Substitutions in a minibinder against RecQ-mediated genome instability protein 2

The target was RecQ-mediated genome instability protein 2.

Target sequence: MASDAVSADSGRGRGRGRGRGGPSVRLPTAPPLKLLAGQLRRCAMGGPGAWRLAREPAGRAPLELAAVWMQGRVLEAAEQGGWARLRDSSGSFTVRGLERVPQGKPCLAPGKYVMVMGVIQNCNPEPCLQAVKMTDLSENPIHESMWELEVEDLHRNIP

Starting binder sequence: GEKEERRRLVEEIKTIYFQVIKENQKLSGYEMVDALELAEFVEAMATLNQLKKILAYVREKKEKGEPIDMAKVLKIVLEEDDQ

Predicted complex (target, then binder):
């Protein structure tokens, strides 16, 4: 179902208001989309703050993306903790803005397996997210083994 | 410890959440996929404090016989913790 976000803006003075079908990230009614690093690398800018992922050459409608959640194993992290390079089964990506992610529990060290919810900052040549939330998944190895299947299953079920 | 409390909160939230959905909402197949994904998102991303807020919310909806607003649950997970 290609339902628009409930952020319909009925404000006066703008004619037709903001464009219909704007990103749902402002007023989400659904969770952020799951994404693999290789898919992030293939995204293209669809407009200001909006990204698109073409699905299979079979001609399905592209996915509209802004906020996503991704998983990956930490390959390296900045000494000051502002960025990290992660890897999933399909490639690597960079996560930035980690100094703003809640302190306390998540410890970024090479070898940790983490989930990141973030906003797409760049897709190529370097896939990059601006992090909003992160959590350490290292204690349960099933997360890593299932992630690619979970992403593929989700994408299959989006009309 | 903290892991055990987190696990109990998640289990209780899921139990009540899906019970309320079954009793008070008639979700289409696509809406049920969203409901399942939201539960996964909560389990993966919510802090302990956010889990407590979500639990209070779903308990309220169960008591009142009202539907769960998934956008409200998402907002709780995405809000900053006061730390």
């Amino acid at each position: 179902m290609a339902s628009d976000a409930v952020s319909a803006d009925s404000g006066r003075g703008r004619g037709r208001g903001r464009g219909r079908g704007g990103p749902s990230v402002r007023l989400p009614t659904a969770p952020p989309l799951k994404l693999l690093a290789g898919q992030l690398r293939r995204c293209a800018m669809g407009g200001p703050g909006a990204w698109r992922l073409a699905r299979e050459p079979a001609g399905r409608a592209p996915l509209e993306l802004a906020a996503v959640w991704m998983q990956g194993r930490v390959l390296e992290a900045a000494e000051q903790g502002g960025w990290a390079r992660l890897r999933d089964s399909s490639g690597s990506f960079t996560v930035r803005g980690l100094e703003r992610v809640p302190q306390g529990k998540p410890c970024l060290a090479p070898g940790k397996y983490v989930m990141v919810m973030g906003v797409i900052q760049n897709c190529n040549p370097e896939p990059c997210l601006q992090a909003v939330k992160m959590t350490d998944l290292s204690e349960n190895p099933i997360h890593e083994s299932m992630w690619e299947l979970e992403v593929e299953d989700l994408h299959r079920n989006i009309p | 410890g903290e892991k055990e409390e987190r696990r109990r909160l998640v289990e209780e939230i899921k139990t009540i959440y899906f019970q309320v959905i079954k009793e008070n909402q008639k979700l289409s197949g696509y809406e049920m996929v969203d409901a399942l994904e939201l539960a996964e998102f909560v389990e993966a991303m919510a802090t302990l404090n956010q889990l407590k807020k979500i639990l209070a919310y779903v308990r309220e909806k169960k008591e009142k016989g009202e539907p769960i607003d998934m956008a409200k649950v998402l907002k709780i997970v995405l809000e900053e913790d006061d730390q």

All structures and binding outcomes described here came from computational prediction, and none was measured.

The first mutant combined Y30H and E37Y in the binder's helix 2 with L74P in helix 4, and its predicted affinity was lower than the starting design's. Originally, Y30 lay against target P159, E37 formed a salt bridge with target K34 and touched L154, and L74 covered target P28, A30 and P31. The mutant could not be placed reliably on the target. Proline may have disrupted helix 4, but the three effects could not be separated.

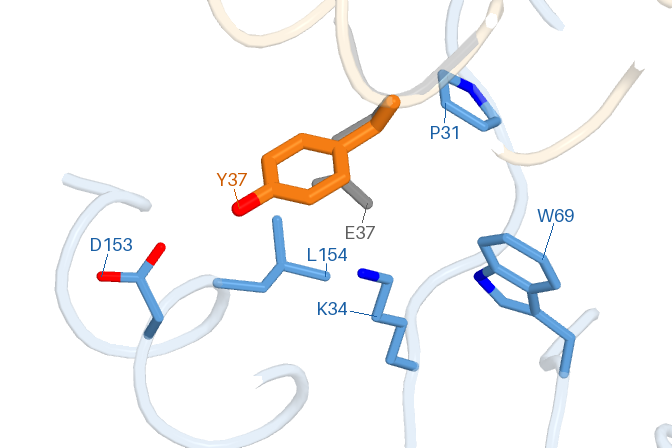
E37Y, laid onto the earlier pose near target K34, W69 and L154, with the old side chain gray, the new one orange and target residues blue. Here and below, any dashes link polar atoms that lie close in one sampled model; the text follows the consensus of the predictions, so the two can differ.

M45L, in helix 2 of the starting design, was predicted to be severely damaging. M45 had nestled against target strand residues M115, V116, M117, K133 and T135, with a backbone hydrogen bond to K133. No dependable pose emerged for the mutant. Leucine is also hydrophobic but is shorter and branched, so the site probably needed methionine's reach and flexibility.

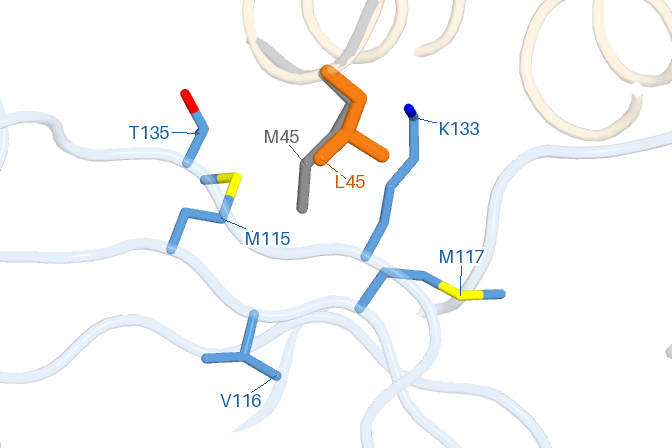
M45L, laid onto the earlier pose beside target M115, V116, M117, K133 and T135.

Y30K, in helix 2, gave a much higher predicted affinity and became the best design so far. Where tyrosine had touched target P159, lysine lay along both I158 and P159. The binder also shifted, bringing its E37 against target P31 and its L78 against target L27. A slim, flexible side chain may have let the binder settle more favorably beside the end of the target chain.

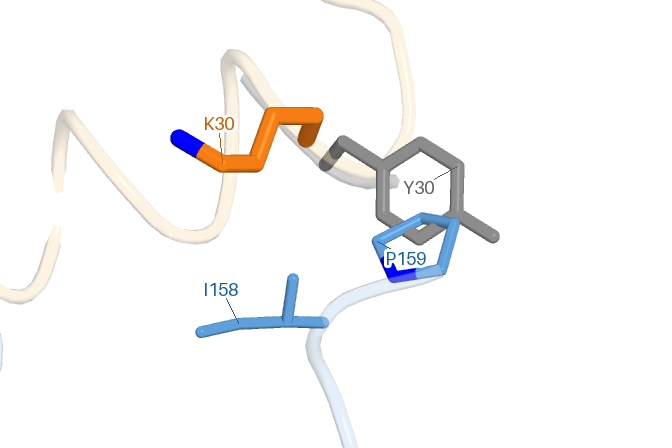
Y30K beside target I158 and P159, with the old binder laid onto the new pose.

With K30 carried forward, A46Q in the loop after helix 2 was predicted to be strongly damaging. Alanine had only grazed target K133, and the mutant's placement was too uncertain to read contacts from. There may have been little room for a longer polar side chain next to binder M45.

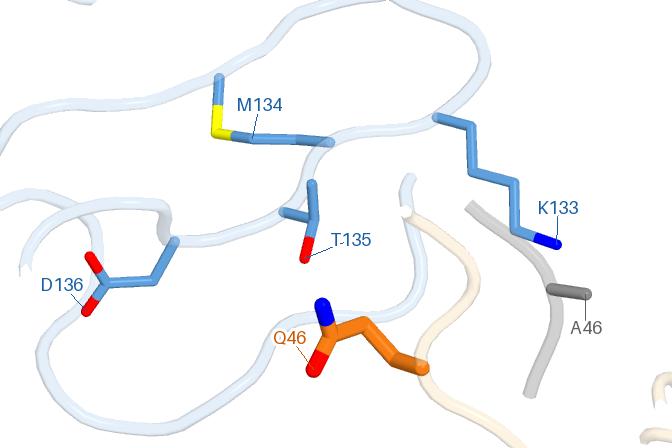
A46Q, laid onto the earlier pose near target K133, M134, T135 and D136.

E80D, in the binder's C-terminal tail, was predicted to be tolerated, with no clear change, and was not kept. Glutamate had rested on target P102, whereas the shorter aspartate only brushed G19, R20 and P102. Binder A71 gained a contact with target T29. The charge was preserved, and side-chain length seemed to matter little here.

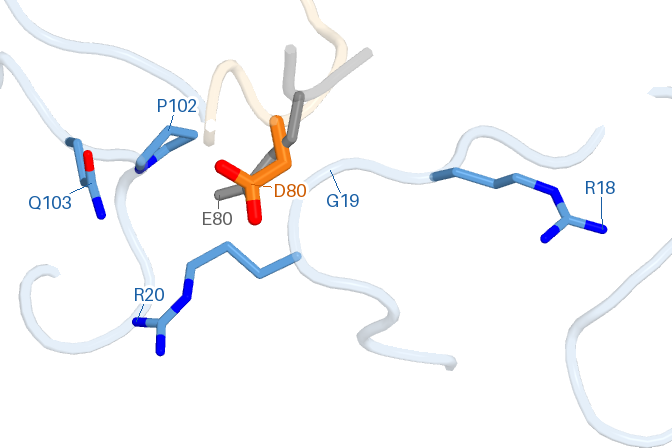
E80D near target G19, R20 and P102.

K30I, F41I and M45E, all in helix 2, together lowered predicted affinity sharply. K30 had contacted target I158 and P159, F41 had sat against target P32, W69 and M117, and M45 had covered the target strands around M115. No reliable complex was obtained. Losing an aromatic ring and placing a charge on a largely hydrophobic surface were both plausible costs, though no single substitution could be blamed.

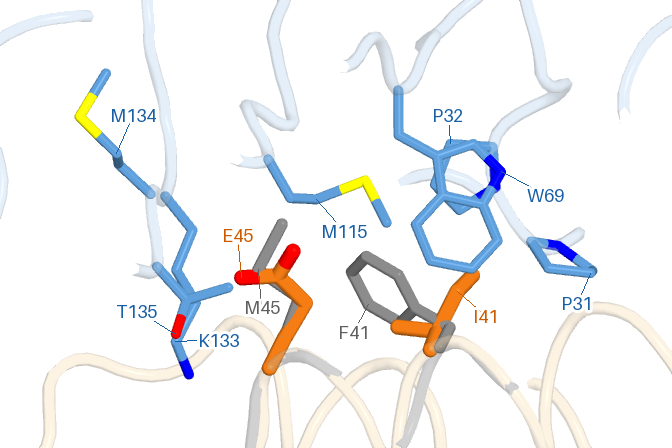
M45E and F41I, laid onto the earlier pose near target P32, W69, M115 and K133.

D34N, in helix 2, was predicted to be damaging. Aspartate and asparagine both lay against target P31, but in the mutant binder K30 lost its contact with target I158. The substitution removed a negative charge at nearly constant size, and the local contacts did not explain the decline.

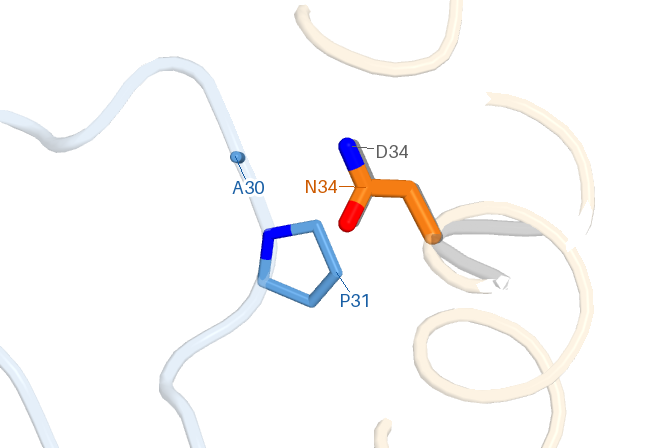
D34N beside target A30 and P31.

Pairing E40Y with F41M in helix 2 gave a far lower predicted affinity. E40 had formed a salt bridge with target K34 and leaned on W69, despite lying near the like-charged target E150. F41 had contacted target P32, W69 and M117. The mutant had no trustworthy pose. Any relief of charge repulsion was apparently outweighed, perhaps by losing the salt bridge, the phenyl ring at 41, or both.

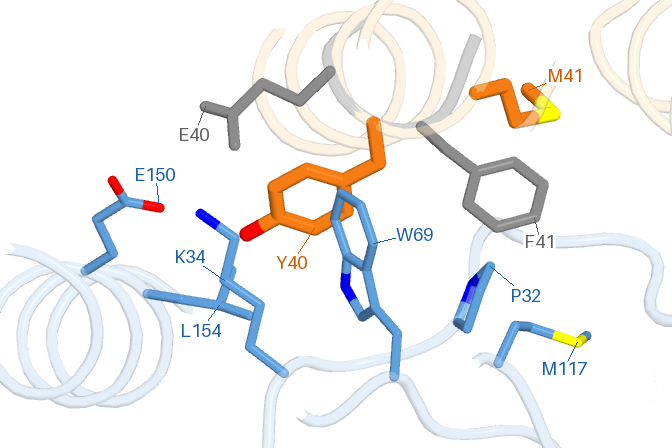
E40Y and F41M, laid onto the earlier pose near target K34, W69, M117 and E150.

L38V in helix 2, with E79D and Q83T in the tail, was predicted to be damaging. Valine still touched target P31, as leucine had, and neither tail position held a stable contact before or after. Binder L74, however, lost contact with target T29. The shorter, beta-branched valine, which suits helices less well, might have loosened the local packing, but it was not tested alone.

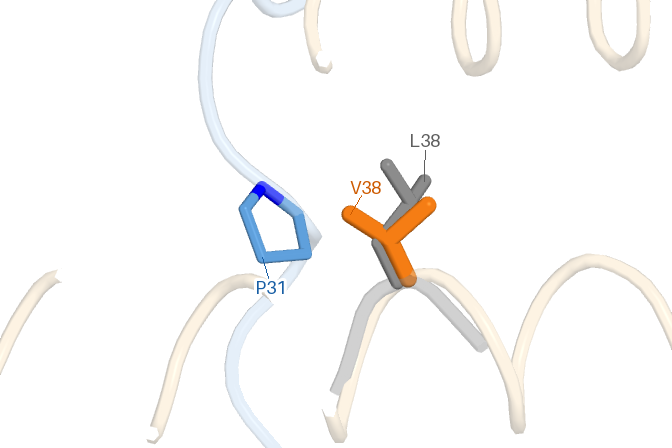
L38V beside target P31.

A mutant carrying K3R in helix 1, E37A in helix 2 and Q83M in the tail had lower predicted affinity. Arginine preserved the salt bridge to target E139, and residue 83 still had no lasting contact. Alanine at 37 retained target P31 but gave up L154 and the K34 salt bridge, and the binder shifted. The reduced coverage at 37 was the likeliest cause, although the combination left this unproven.

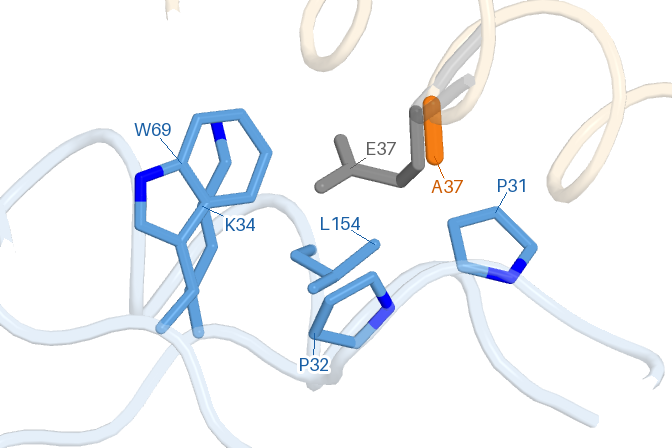
E37A near target P31, K34, W69 and L154.

K3H was predicted to be tolerated, about level with the best design so far, and was not adopted. The salt bridge to target E139 gave way to a glancing contact, while the pose moved and binder A71 reached target T29. This helix 1 charge pair therefore appeared dispensable, or at least easily compensated.

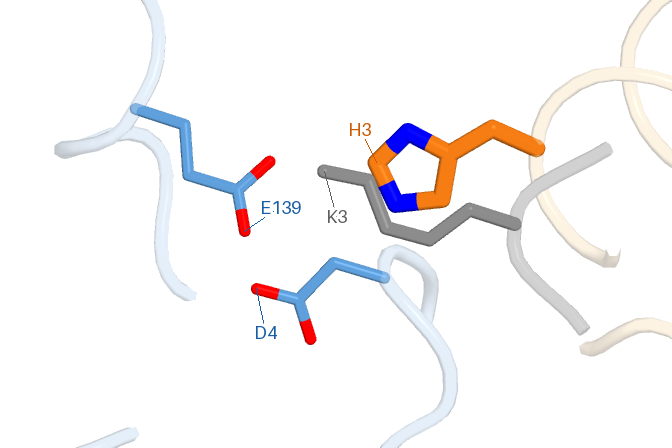
K3H near target D4 and E139.

Q83Y, at the binder's C terminus, left predicted affinity essentially unchanged and was not retained. Neither side chain engaged the target consistently, although binder A71 again picked up target T29. An aromatic ring presumably offered little without a surface to settle on.

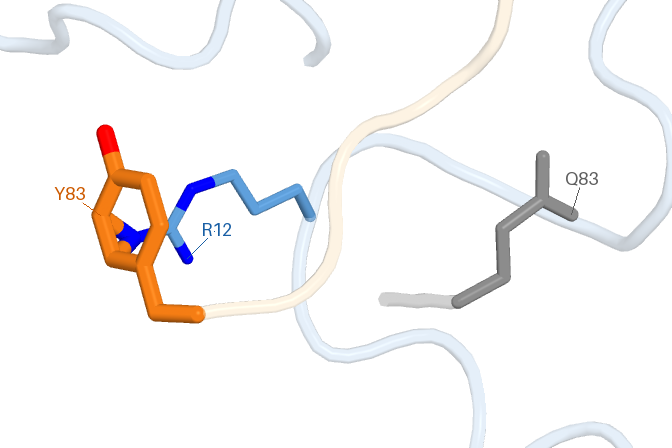
Q83Y near target R12, with the old binder laid onto the new pose.

V33N, in helix 2, was predicted to be highly damaging. Valine had sat against N157 in a target helix, and asparagine scarcely reached it. The binder shifted, and its K30 lost target I158. Although N157 is polar, the result suggested that it served as a packing surface here, better matched by a compact nonpolar group than by another amide.

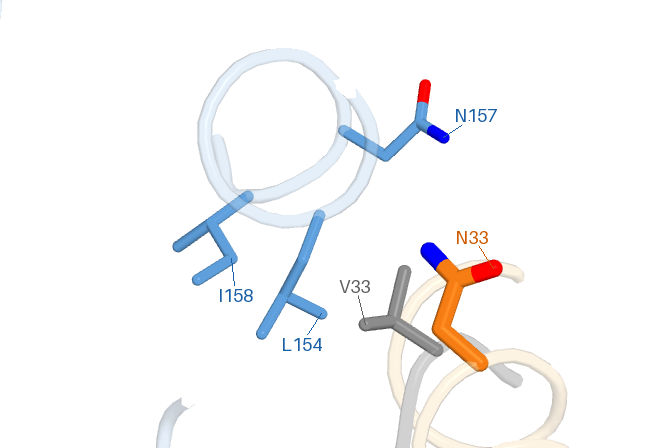
V33N beside target L154, N157 and I158.

With E37D and L38Y together in helix 2, predicted affinity was much lower. E37 had spanned target P31, K34 and L154, forming a salt bridge with K34, and L38 had also touched P31. The mutant's binding mode was unresolved. Aspartate may have been too short and polar, or tyrosine too bulky beside the target loop, and the two explanations could not be distinguished.

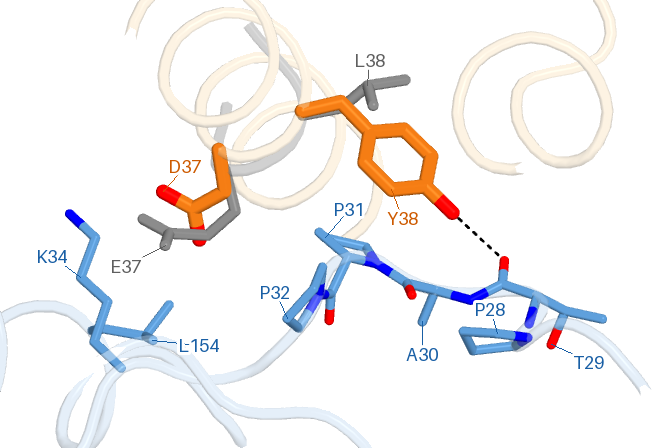
E37D and L38Y near target P28, P31, K34 and L154.

E37L with E80D was predicted to be strongly advantageous, and both joined K30 in the best design so far. Leucine gave up the salt bridge but still contacted target P31, K34 and L154, and it added L33 and W69. D80 rested on target P102 as E80 had, and binder A71 gained target T29. Since E80D alone had made no clear difference, the gain most likely came from E37L. Filling this mostly hydrophobic site seemed to be worth more than pairing charges with target K34.

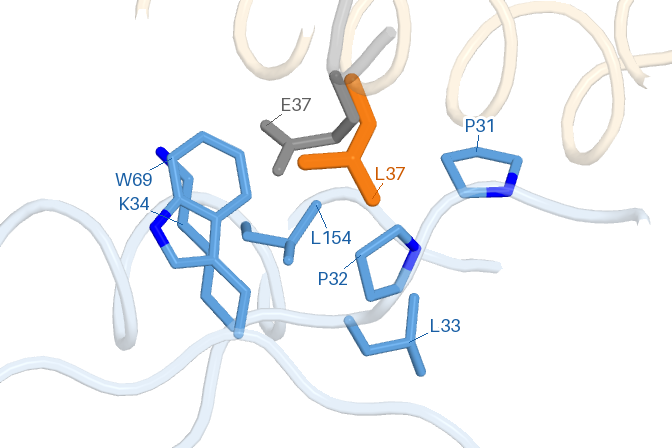
E37L among target P31, L33, K34, W69 and L154.

On this background, A44G in helix 2 and D80H in the tail were predicted to be tolerated, with little net effect, and neither was kept. Alanine had touched target W69 and M115, while glycine only skimmed T135. Histidine maintained the contact with target P102. Unless the two substitutions offset each other, the alanine methyl group contributed little.

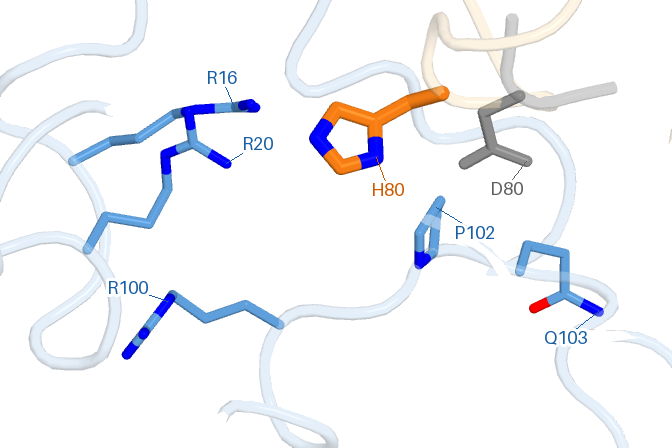
D80H near target R100, P102 and Q103.

Q50N, in helix 3, gave about the same predicted affinity, so the best design so far stayed as it was. Both amides formed a hydrogen bond to target K133, which probably explained why shortening the side chain by one methylene had no evident cost.

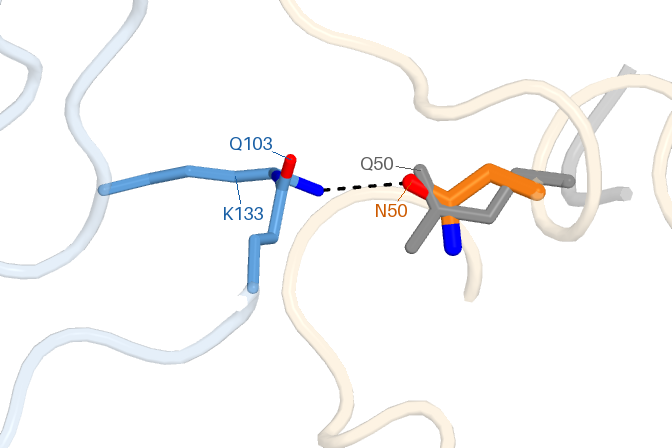
Q50N near target Q103 and K133.

D34Y in helix 2, Q50N in helix 3 and D82N in the tail were together predicted to be advantageous, and all three were kept. Aspartate at 34 had touched only target P31, whereas tyrosine spread across A30, P31, L33 and I158. N50 kept the hydrogen bond to target K133, and residue 82 had no stable contact in either form. Elsewhere, binder F41, M45 and K75 gained target M115, M134 and L27, respectively. Binder K30 lost target I158, and binder M45 lost target V116 and its backbone hydrogen bond to K133. Tyrosine's broader packing was the most plausible source of the gain, since Q50N alone had been neutral, but D34Y was never separated from D82N.

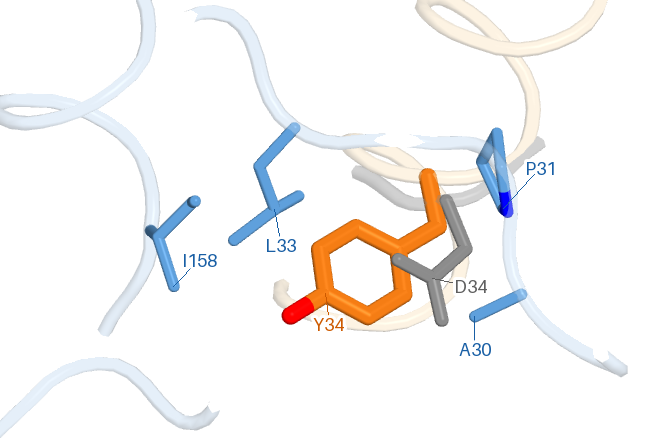
D34Y beside target A30, P31, L33 and I158.

This mutant was the best design overall. It carried Y30K, D34Y, E37L, Q50N, E80D and D82N, had a confidently modelled interface, and had a far higher predicted affinity than the starting design.

Final binder sequence: GEKEERRRLVEEIKTIYFQVIKENQKLSGKEMVYALLLAEFVEAMATLNNLKKILAYVREKKEKGEPIDMAKVLKIVLEDDNQ

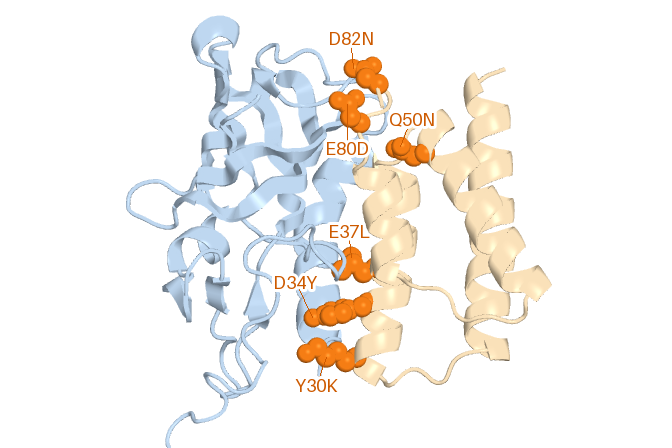
The whole final complex, with the target pale blue, the binder pale orange and the side chains that differ from the start as orange spheres.

Overall, the predictions favored a binder whose helix 2 laid a largely nonpolar face across the target's A30 to K34 loop, the strands bearing W69 and M115, and the target's C-terminal residues. The clearest gains came with lysine in place of tyrosine at binder position 30, beside target P159, and leucine at 37, among target P31, L33, W69 and L154. Tyrosine at 34 probably extended that packing. Single substitutions supported a compact nonpolar valine at 33, a long flexible methionine at 45 and a small alanine at 46. Binder L38, E40, F41 and L74 also looked worth preserving, E40 for its salt bridge to target K34 and the others for hydrophobic packing, though they were changed only in combinations.

Either amide served at binder position 50 as a hydrogen-bond partner for target K133, and positions 3, 80 and 83 accepted some variation. The predictions argued against asparagine at 33 or 34, glutamine at 46 and even a conservative leucine at 45. Less directly, they disfavored a charge at 45, a very short side chain at 37, loss of the aromatic ring at 41 and proline within helix 4.